# Mutating a nanobody against a RelE/ParE family toxin

The target is a bacterial RelE/ParE family toxin from a type II toxin-antitoxin system.

Target sequence: MFSIEYYNEAVQRDILALPAPLLARYAGLTRRMTIDGPNLAEPHTKAFGDGLFELRLKATNGIARVFYCTLVGRRIVMLHGSVKKTQTTPVRHRRLAEIRMRNVKKC

Starting nanobody, numbered sequentially along the chain: QVQLQESGGGLVQAGGSLRLSCAASGSLFDDDAAGWYRQAPGKQREFVAISLYDWILYAGSVKGRFTISRDNAKNTVYLQMNSLEPEDTAVYYCNVITDDGEYWGQGTQVTVSA

Modelled complex:
Amino acid sequence: MFSIEYYNEAVQRDILALPAPLLARYAGLTRRMTIDGPNLAEPHTKAFGDGLFELRLKATNGIARVFYCTLVGRRIVMLHGSVKKTQTTPVRHRRLAEIRMRNVKKC
Amino acid sequence: QVQLQESGGGLVQAGGSLRLSCAASGSLFDDDAAGWYRQAPGKQREFVAISLYDWILYAGSVKGRFTISRDNAKNTVYLQMNSLEPEDTAVYYCNVITDDGEYWGQGTQVTVSA
Repeated sequence: MFSIEYYNEAVQRDILALPAPLLARYAGLTRRMTIDGPNLAEPHTKAFGDGLFELRLKATNGIARVFYCTLVGRRIVMLHGSVKKTQTTPVRHRRLAEIRMRNVKKC
Repeated sequence: QVQLQESGGGLVQAGGSLRLSCAASGSLFDDDAAGWYRQAPGKQREFVAISLYDWILYAGSVKGRFTISRDNAKNTVYLQMNSLEPEDTAVYYCNVITDDGEYWGQGTQVTVSA
């Protein structure tokens, strides 16, 4: 069984501040990840390689993305969450997640 | 179609406890996301806790002090609030997300005095 961790308190706070329908979706998918593993496959997750993943949340009130990575010991670390304004460049959000993934893997 | 009614709010001194209840007018199933939000004066509504099957999430500010539970046979969601602080003063709202929609109660006032 996998565990869910957060990069820091700010990441946790940002993700838990998602609108209620999206947060309910987050809860459901993260529960599945603890049982079935970090890769739930499309359309729910996207794998980028090196253990970097994107959780894709969709509900009637919008979409959100949560980047996460996997560490040894069946650990999932949430790195960055954002509510979608599709005008925000994916490169910026992915780059932040990659930096944070490197930081957690160093320790 | 679900209607939600909160109860159990009130005035309590810091360090005290309250138990909130949320009665649903229809059936609650394990895969319905049931939770609590709160709104303090002049602030936006914020997440407190959510329950889905055996999976529970808490806001960092309440973790260890608040406990969400549910009794699906009674179609009721509970929030046990211990070690209350003045910063917990707010209107507390019950929330249920089902396949059919997003449902909210009308709220119950919790006031924590120093």

All structures and effects described here come from computation, not experiment.

## Tyr53Arg/Leu57Met/Ile97Arg

Claim: this variant and the starting baseline are predicted to bind about equally. True or false?

Result: False; predicted binding is worse. The nanobody adopts a different pose. In CDR2, position 53 loses target Arg31, and position 57 trades target Tyr26 and Ala27 for Tyr6 and Leu16. In CDR3, Ile97 covers target Ala20, Pro21 and Ala24, whereas Arg97 touches Ala17 and hydrogen-bonds to the backbone of Leu16 and Leu18. A long, charged side chain may suit the original nonpolar patch poorly, but no mutation is isolated.

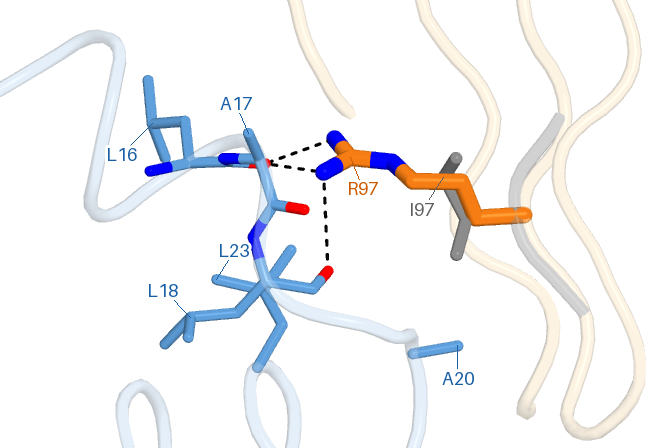
Ile97Arg near target Leu16, Ala17 and Leu18, with the old binder laid onto the new pose (old side chain gray, new orange, target residues blue). Here and below, any dashes link polar atoms that lie close in one sampled model; the description keeps to bonds found in a majority of the models.

## Leu57Phe

Is Leu57Phe predicted to be affinity-enhancing, affinity-reducing or affinity-neutral?

Result: Strongly affinity-reducing in the model. Binder Leu57 rests against target Tyr26 and Ala27, but with phenylalanine no reliable pose emerges. The rigid ring may be too bulky for this spot on the helix.

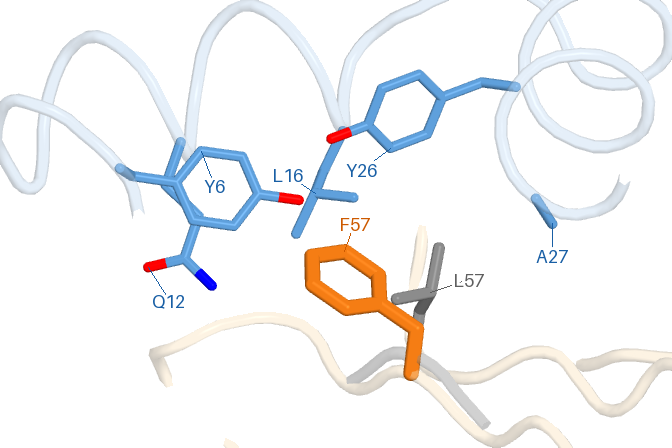
Leu57Phe laid onto the earlier pose, near target Leu16, Tyr26 and Ala27.

## Leu52Ile

How is predicted binding affected by Leu52Ile?

Result: Positively, and this variant becomes the baseline. In CDR2, Leu52 touches target Ala27, while Ile52 also reaches Gly28. These small residues leave the helix surface exposed, and a side chain that branches nearer its backbone probably fits it more closely.

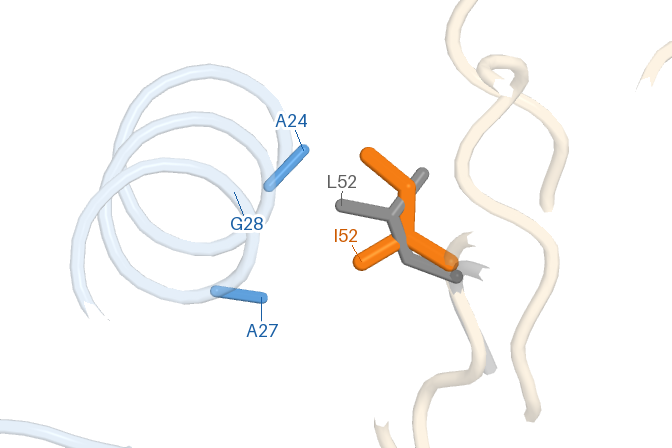
Leu52Ile beside target Ala24, Ala27 and Gly28.

## Leu57Ile/Glu102Asp

Would dropping Leu57Ile/Glu102Asp from the panel mean missing a better predicted binder?

Result: No, drop it; predicted binding declines sharply. In the baseline, Leu57 meets target Tyr26 and Ala27, and Glu102 in CDR3 meets target Pro21. Both mutations are conservative, yet the variant cannot be placed with confidence, and this pairing alone cannot show which is responsible.

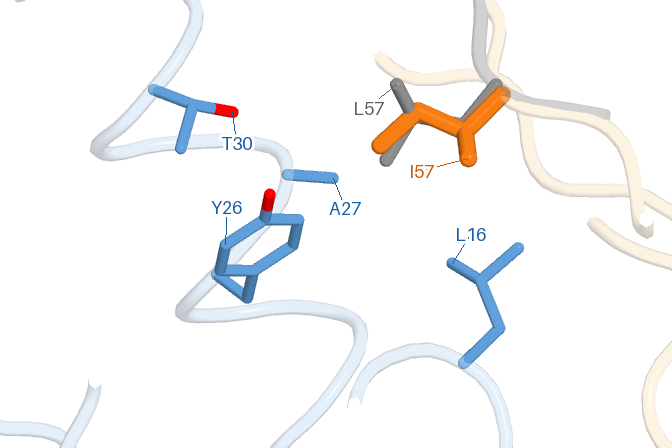
Leu57Ile with target Leu16, Tyr26, Ala27 and Thr30.

## Leu57Ile

Claim: Leu57Ile alone leaves predicted binding about level with the baseline. True or false?

Result: False; it is computed to be far worse. Leucine's packing against target Tyr26 and Ala27 gives way to an uncertain pose, even with binder Glu102 intact. Since size and hydrophobicity are preserved, side-chain shape seems to matter in this background.

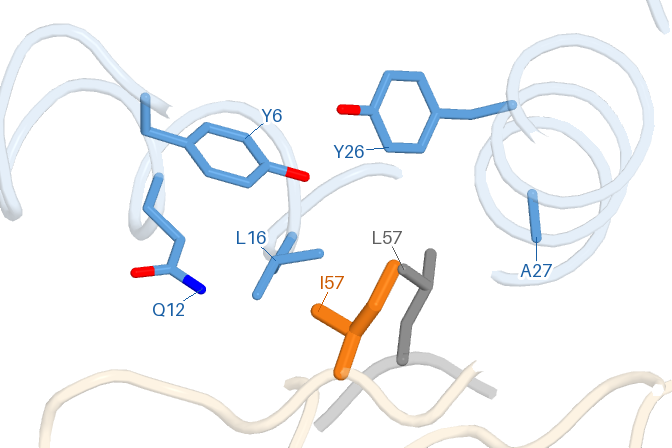
Leu57Ile with target Tyr6, Gln12, Leu16, Tyr26 and Ala27.

## Tyr53Glu/Glu102Val

Categorise the predicted effect of Tyr53Glu/Glu102Val on affinity: enhancing, reducing or neutral?

Result: Reducing, by a large predicted margin. Baseline Tyr53 lies against target Arg31, and binder Glu102 against target Pro21. Glutamate might seem a natural partner for arginine, but the model finds no dependable pose to support that pairing. Either mutation could be the cause.

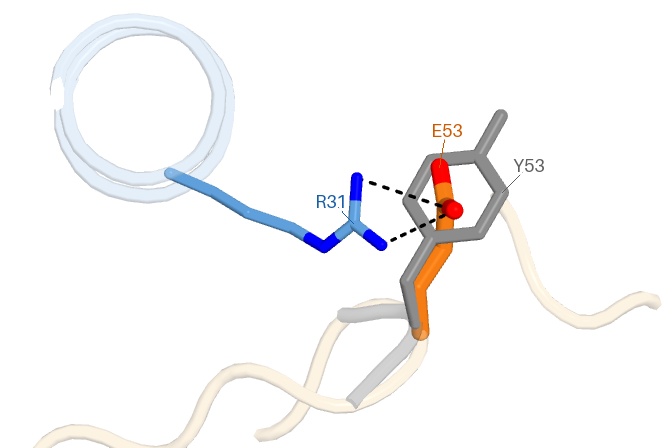
Tyr53Glu beside target Arg31.

## Ala33Gly/Asp54Ser

How does Ala33Gly/Asp54Ser affect modelled binding?

Result: Very negatively. Ala33 in CDR1 touches target Ala24, and Asp54 in CDR2 forms a salt bridge with target Arg31. The variant gives up a methyl group and a negative charge, either of which might explain why its pose is unresolved.

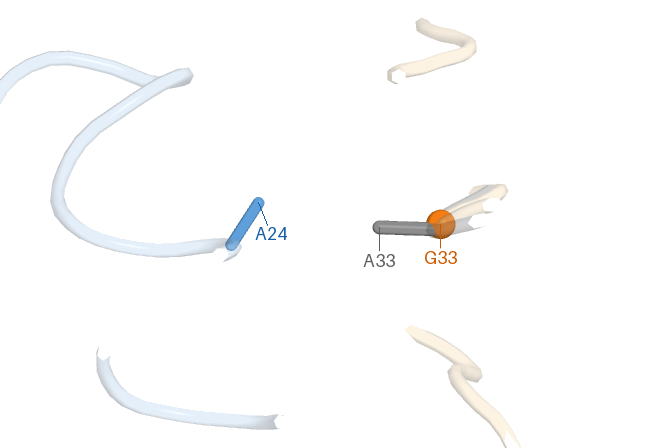
Ala33Gly laid onto the earlier pose, beside target Ala24.

## Ile52His/Trp55His

Suppose Ile52His/Trp55His is left off the panel. Is a better predicted binder lost?

Result: No; expected binding falls steeply. Baseline Ile52 covers target Ala27 and Gly28. Trp55, also in CDR2, spans target Ile4, Ala27, Thr30, Arg31 and Thr34, hydrogen-bonding to Thr30 and the Ala27 backbone. The more polar histidines may together sacrifice too much nonpolar packing, though there is no trustworthy pose to check.

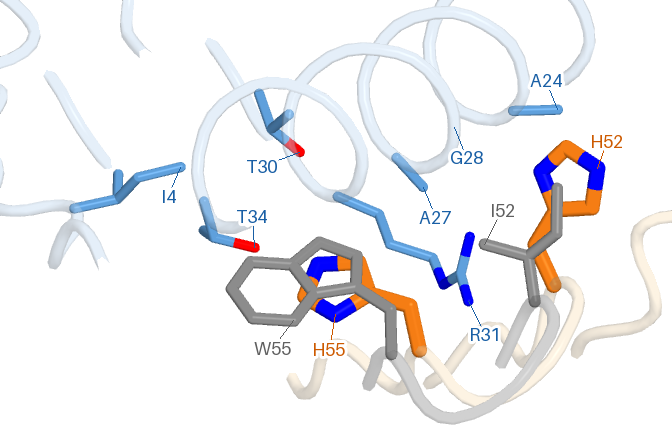
Ile52His/Trp55His with target Ile4, Ala27, Gly28, Thr30, Arg31 and Thr34.

## Glu102Asp

Claim: the Glu102Asp variant and the baseline have about equal predicted affinity. True or false?

Result: False; the variant is predicted to bind worse. Both side chains touch target Pro21 and carry the same charge, so the contacts do not explain the decline. Glutamate's extra methylene may allow a more comfortable reach.

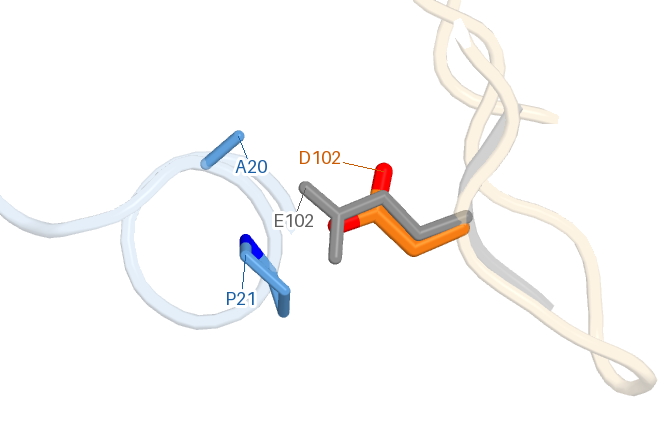
Glu102Asp near target Ala20 and Pro21.

## Tyr53Pro

Does Tyr53Pro enhance, reduce or preserve predicted affinity?

Result: It greatly reduces predicted affinity. Position 53 lets go of target Arg31, and the losses spread: binder Ala33 leaves target Ala24, binder Ile52 leaves target Gly28, and binder Trp55 loses its hydrogen bond to the target Ala27 backbone. Proline's constrained backbone probably distorts CDR2.

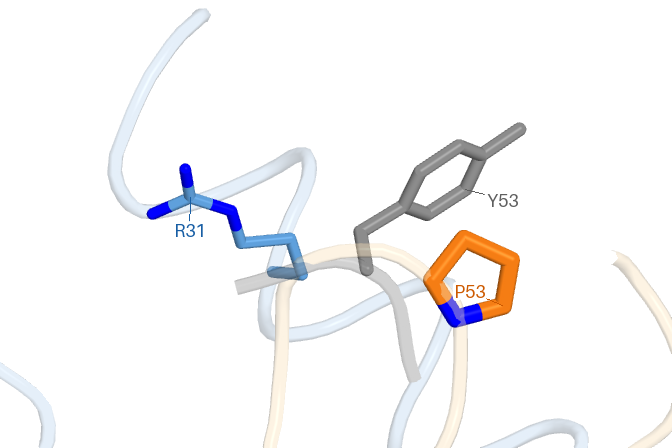
Tyr53Pro beside target Arg31.

## Tyr53Met/Glu102Ser

What happens to computed binding with Tyr53Met/Glu102Ser?

Result: It suffers badly. A flexible chain replaces the ring that lies against target Arg31, and a short serine replaces the glutamate that reaches target Pro21. Both contacts could weaken, but the pose is too uncertain to tell.

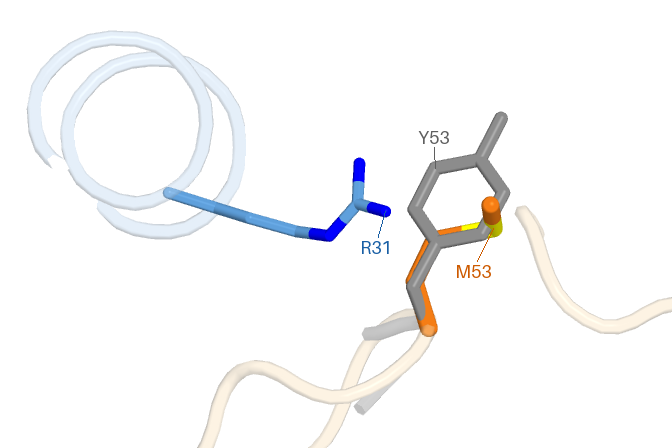
Tyr53Met laid onto the earlier pose, beside target Arg31.

## Phe29Lys/Tyr53Arg/Ile97Val

Would dropping Phe29Lys/Tyr53Arg/Ile97Val mean missing a better predicted binder?

Result: Yes, keep it; predicted binding improves, and all three mutations join the baseline. Position 29 in CDR1 makes no lasting target contact before or after. Binder Arg53 lies against target Arg31 as tyrosine does, despite the like charges. Binder Val97 keeps target Pro21 and Ala24 but gives up Ala20.

These contacts do not explain the gain, and no single mutation can take the credit. Tyr53Arg also appears in the first variant, so it can accompany either a loss or a gain.

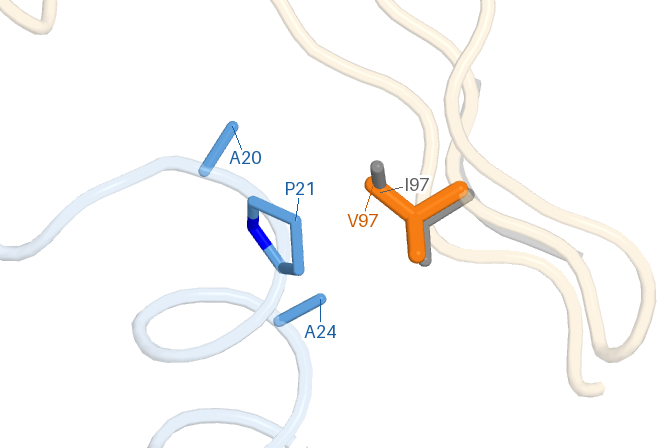
Ile97Val with target Ala20, Pro21 and Ala24.

## Ile50Trp/Val97Thr

Claim: Ile50Trp/Val97Thr is expected to bind about as well as the baseline. True or false?

Result: False; it is expected to bind far worse. In CDR2, Ile50 touches target Ala24, and Trp50 adds Ala20 and Leu23. Position 97 shifts from target Pro21 and Ala24 to Ala20. Binder Leu57 gains target Leu16, but binder Ala33, Tyr37 and Ile52 lose target Ala24, Ala20 and Ala27, respectively. The large ring may displace its neighbours, and threonine's hydroxyl may suit the nonpolar patch poorly.

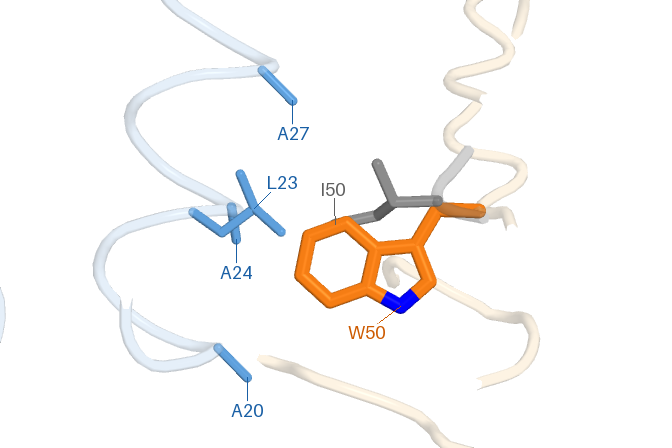
Ile50Trp with target Ala20, Leu23, Ala24 and Ala27.

## Ile52Tyr/Asp54Lys

In the model, is Ile52Tyr/Asp54Lys affinity-enhancing, affinity-reducing or affinity-neutral?

Result: Affinity-reducing, with a large predicted drop. Binder Tyr52 keeps target Gly28 but loses Ala27, and Asp54Lys removes the salt bridge to target Arg31. Binder Arg53 also leaves that arginine, framework Trp104 leaves target Ala20, and binder Val97 slides from target Ala24 to Ala20. Extra bulk against the helix and extra positive charge near target Arg31 are both plausible causes.

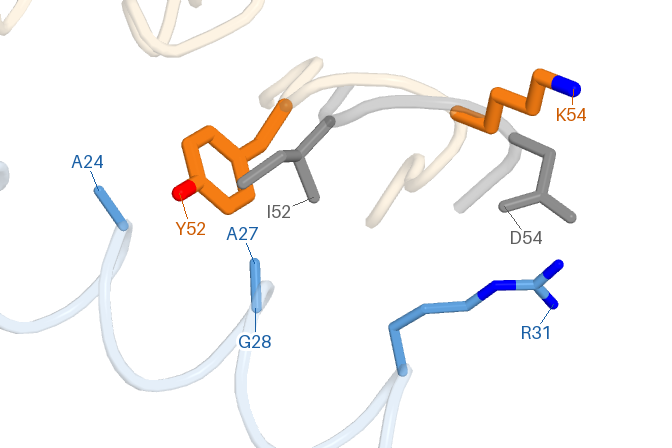
Ile52Tyr/Asp54Lys with target Ala24, Ala27, Gly28 and Arg31.

## Ile56Arg/Leu57Ile

How is predicted binding affected by Ile56Arg/Leu57Ile?

Result: Positively, and both mutations enter the baseline. Position 56 in CDR2 has no persistent target contact with either side chain. Binder Ile57 retains target Tyr26 and Ala27 and adds Leu16, while binder Ile50 gains target Ala27.

The broader nonpolar packing may help, yet Leu57Ile alone fares far worse on an earlier baseline. Its fit therefore seems to depend on Arg56, the intervening Phe29Lys/Tyr53Arg/Ile97Val mutations, or both.

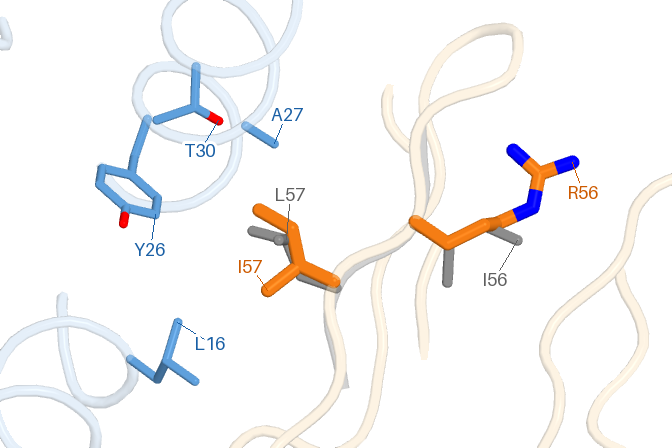
Ile56Arg/Leu57Ile with target Leu16, Tyr26, Ala27 and Thr30.

## Trp55His

If Trp55His is dropped from the panel, does a better predicted binder go with it?

Result: No, it is predicted to bind about the same, and the baseline stays. Here binder Trp55 touches target Ile4, Ala27, Arg31 and Thr34 and hydrogen-bonds to Thr30. Histidine loses target Ile4 and Thr34 but lies against Ala27, Thr30 and Arg31 and keeps the hydrogen bond.

A smaller hydrogen-bonding ring apparently suffices. This casts suspicion on Ile52His in the earlier histidine pair, although the backgrounds differ.

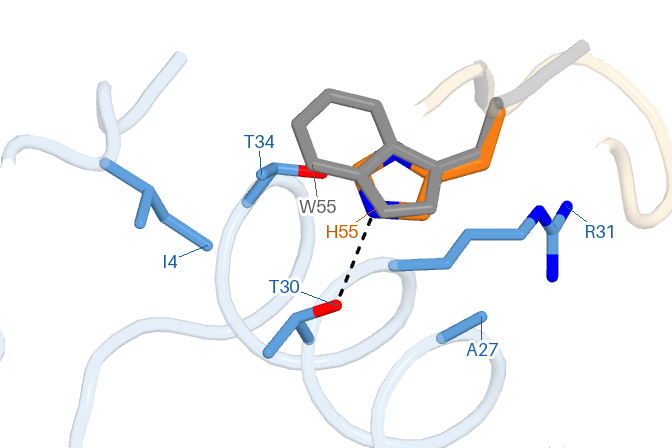
Trp55His with target Ile4, Ala27, Thr30, Arg31 and Thr34.

## Phe29Lys/Leu52Ile/Tyr53Arg/Ile56Arg/Leu57Ile/Ile97Val

The best design overall carries these six mutations. It is predicted to bind far better than the starting nanobody, and its interface is modelled with confidence.

Final sequence: QVQLQESGGGLVQAGGSLRLSCAASGSLKDDDAAGWYRQAPGKQREFVAISIRDWRIYAGSVKGRFTISRDNAKNTVYLQMNSLEPEDTAVYYCNVVTDDGEYWGQGTQVTVSA

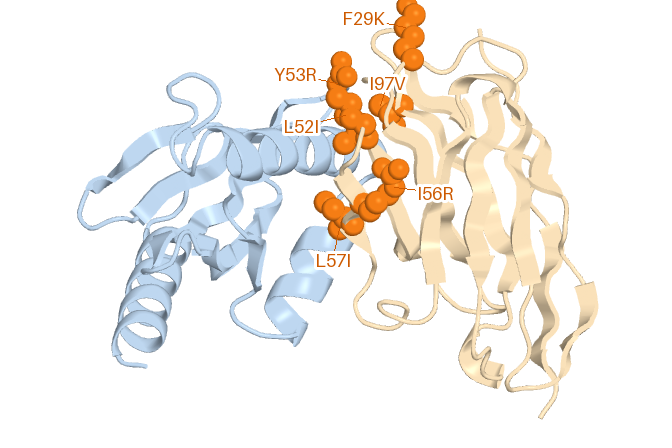
The final complex, with the target pale blue, the binder pale orange and the side chains that differ from the start as orange spheres.

The predictions favor compact nonpolar side chains against the target's helical face of Pro21, Ala24, Ala27 and Gly28. Binder Ala33, Ile50, Ile52 and Val97 supply these, and Leu52Ile is the only gain traced to a single mutation. The binder's framework aromatics, never varied here, extend the interface: Tyr37 and Trp104 meet target Ala20, and Phe47 meets target Leu16 and Leu23.

At binder position 55, the models favor a ring that can hydrogen-bond to target Thr30. Position 57 suits a branched aliphatic residue against target Tyr26 and Ala27, with leucine or isoleucine preferred according to background. At 102, glutamate does better than aspartate beside target Pro21. Tyrosine or arginine at 53 can lie against target Arg31, where charge matching alone is a poor guide: the final design places like charges together and no longer shows the salt bridge from binder Asp54.

The predictions argue against proline at binder position 53 and phenylalanine at 57. With less certainty, because these mutations come in combinations, they also discourage rings at 50 or 52, polar or charged residues at 97, glycine at 33, and serine or lysine at 54.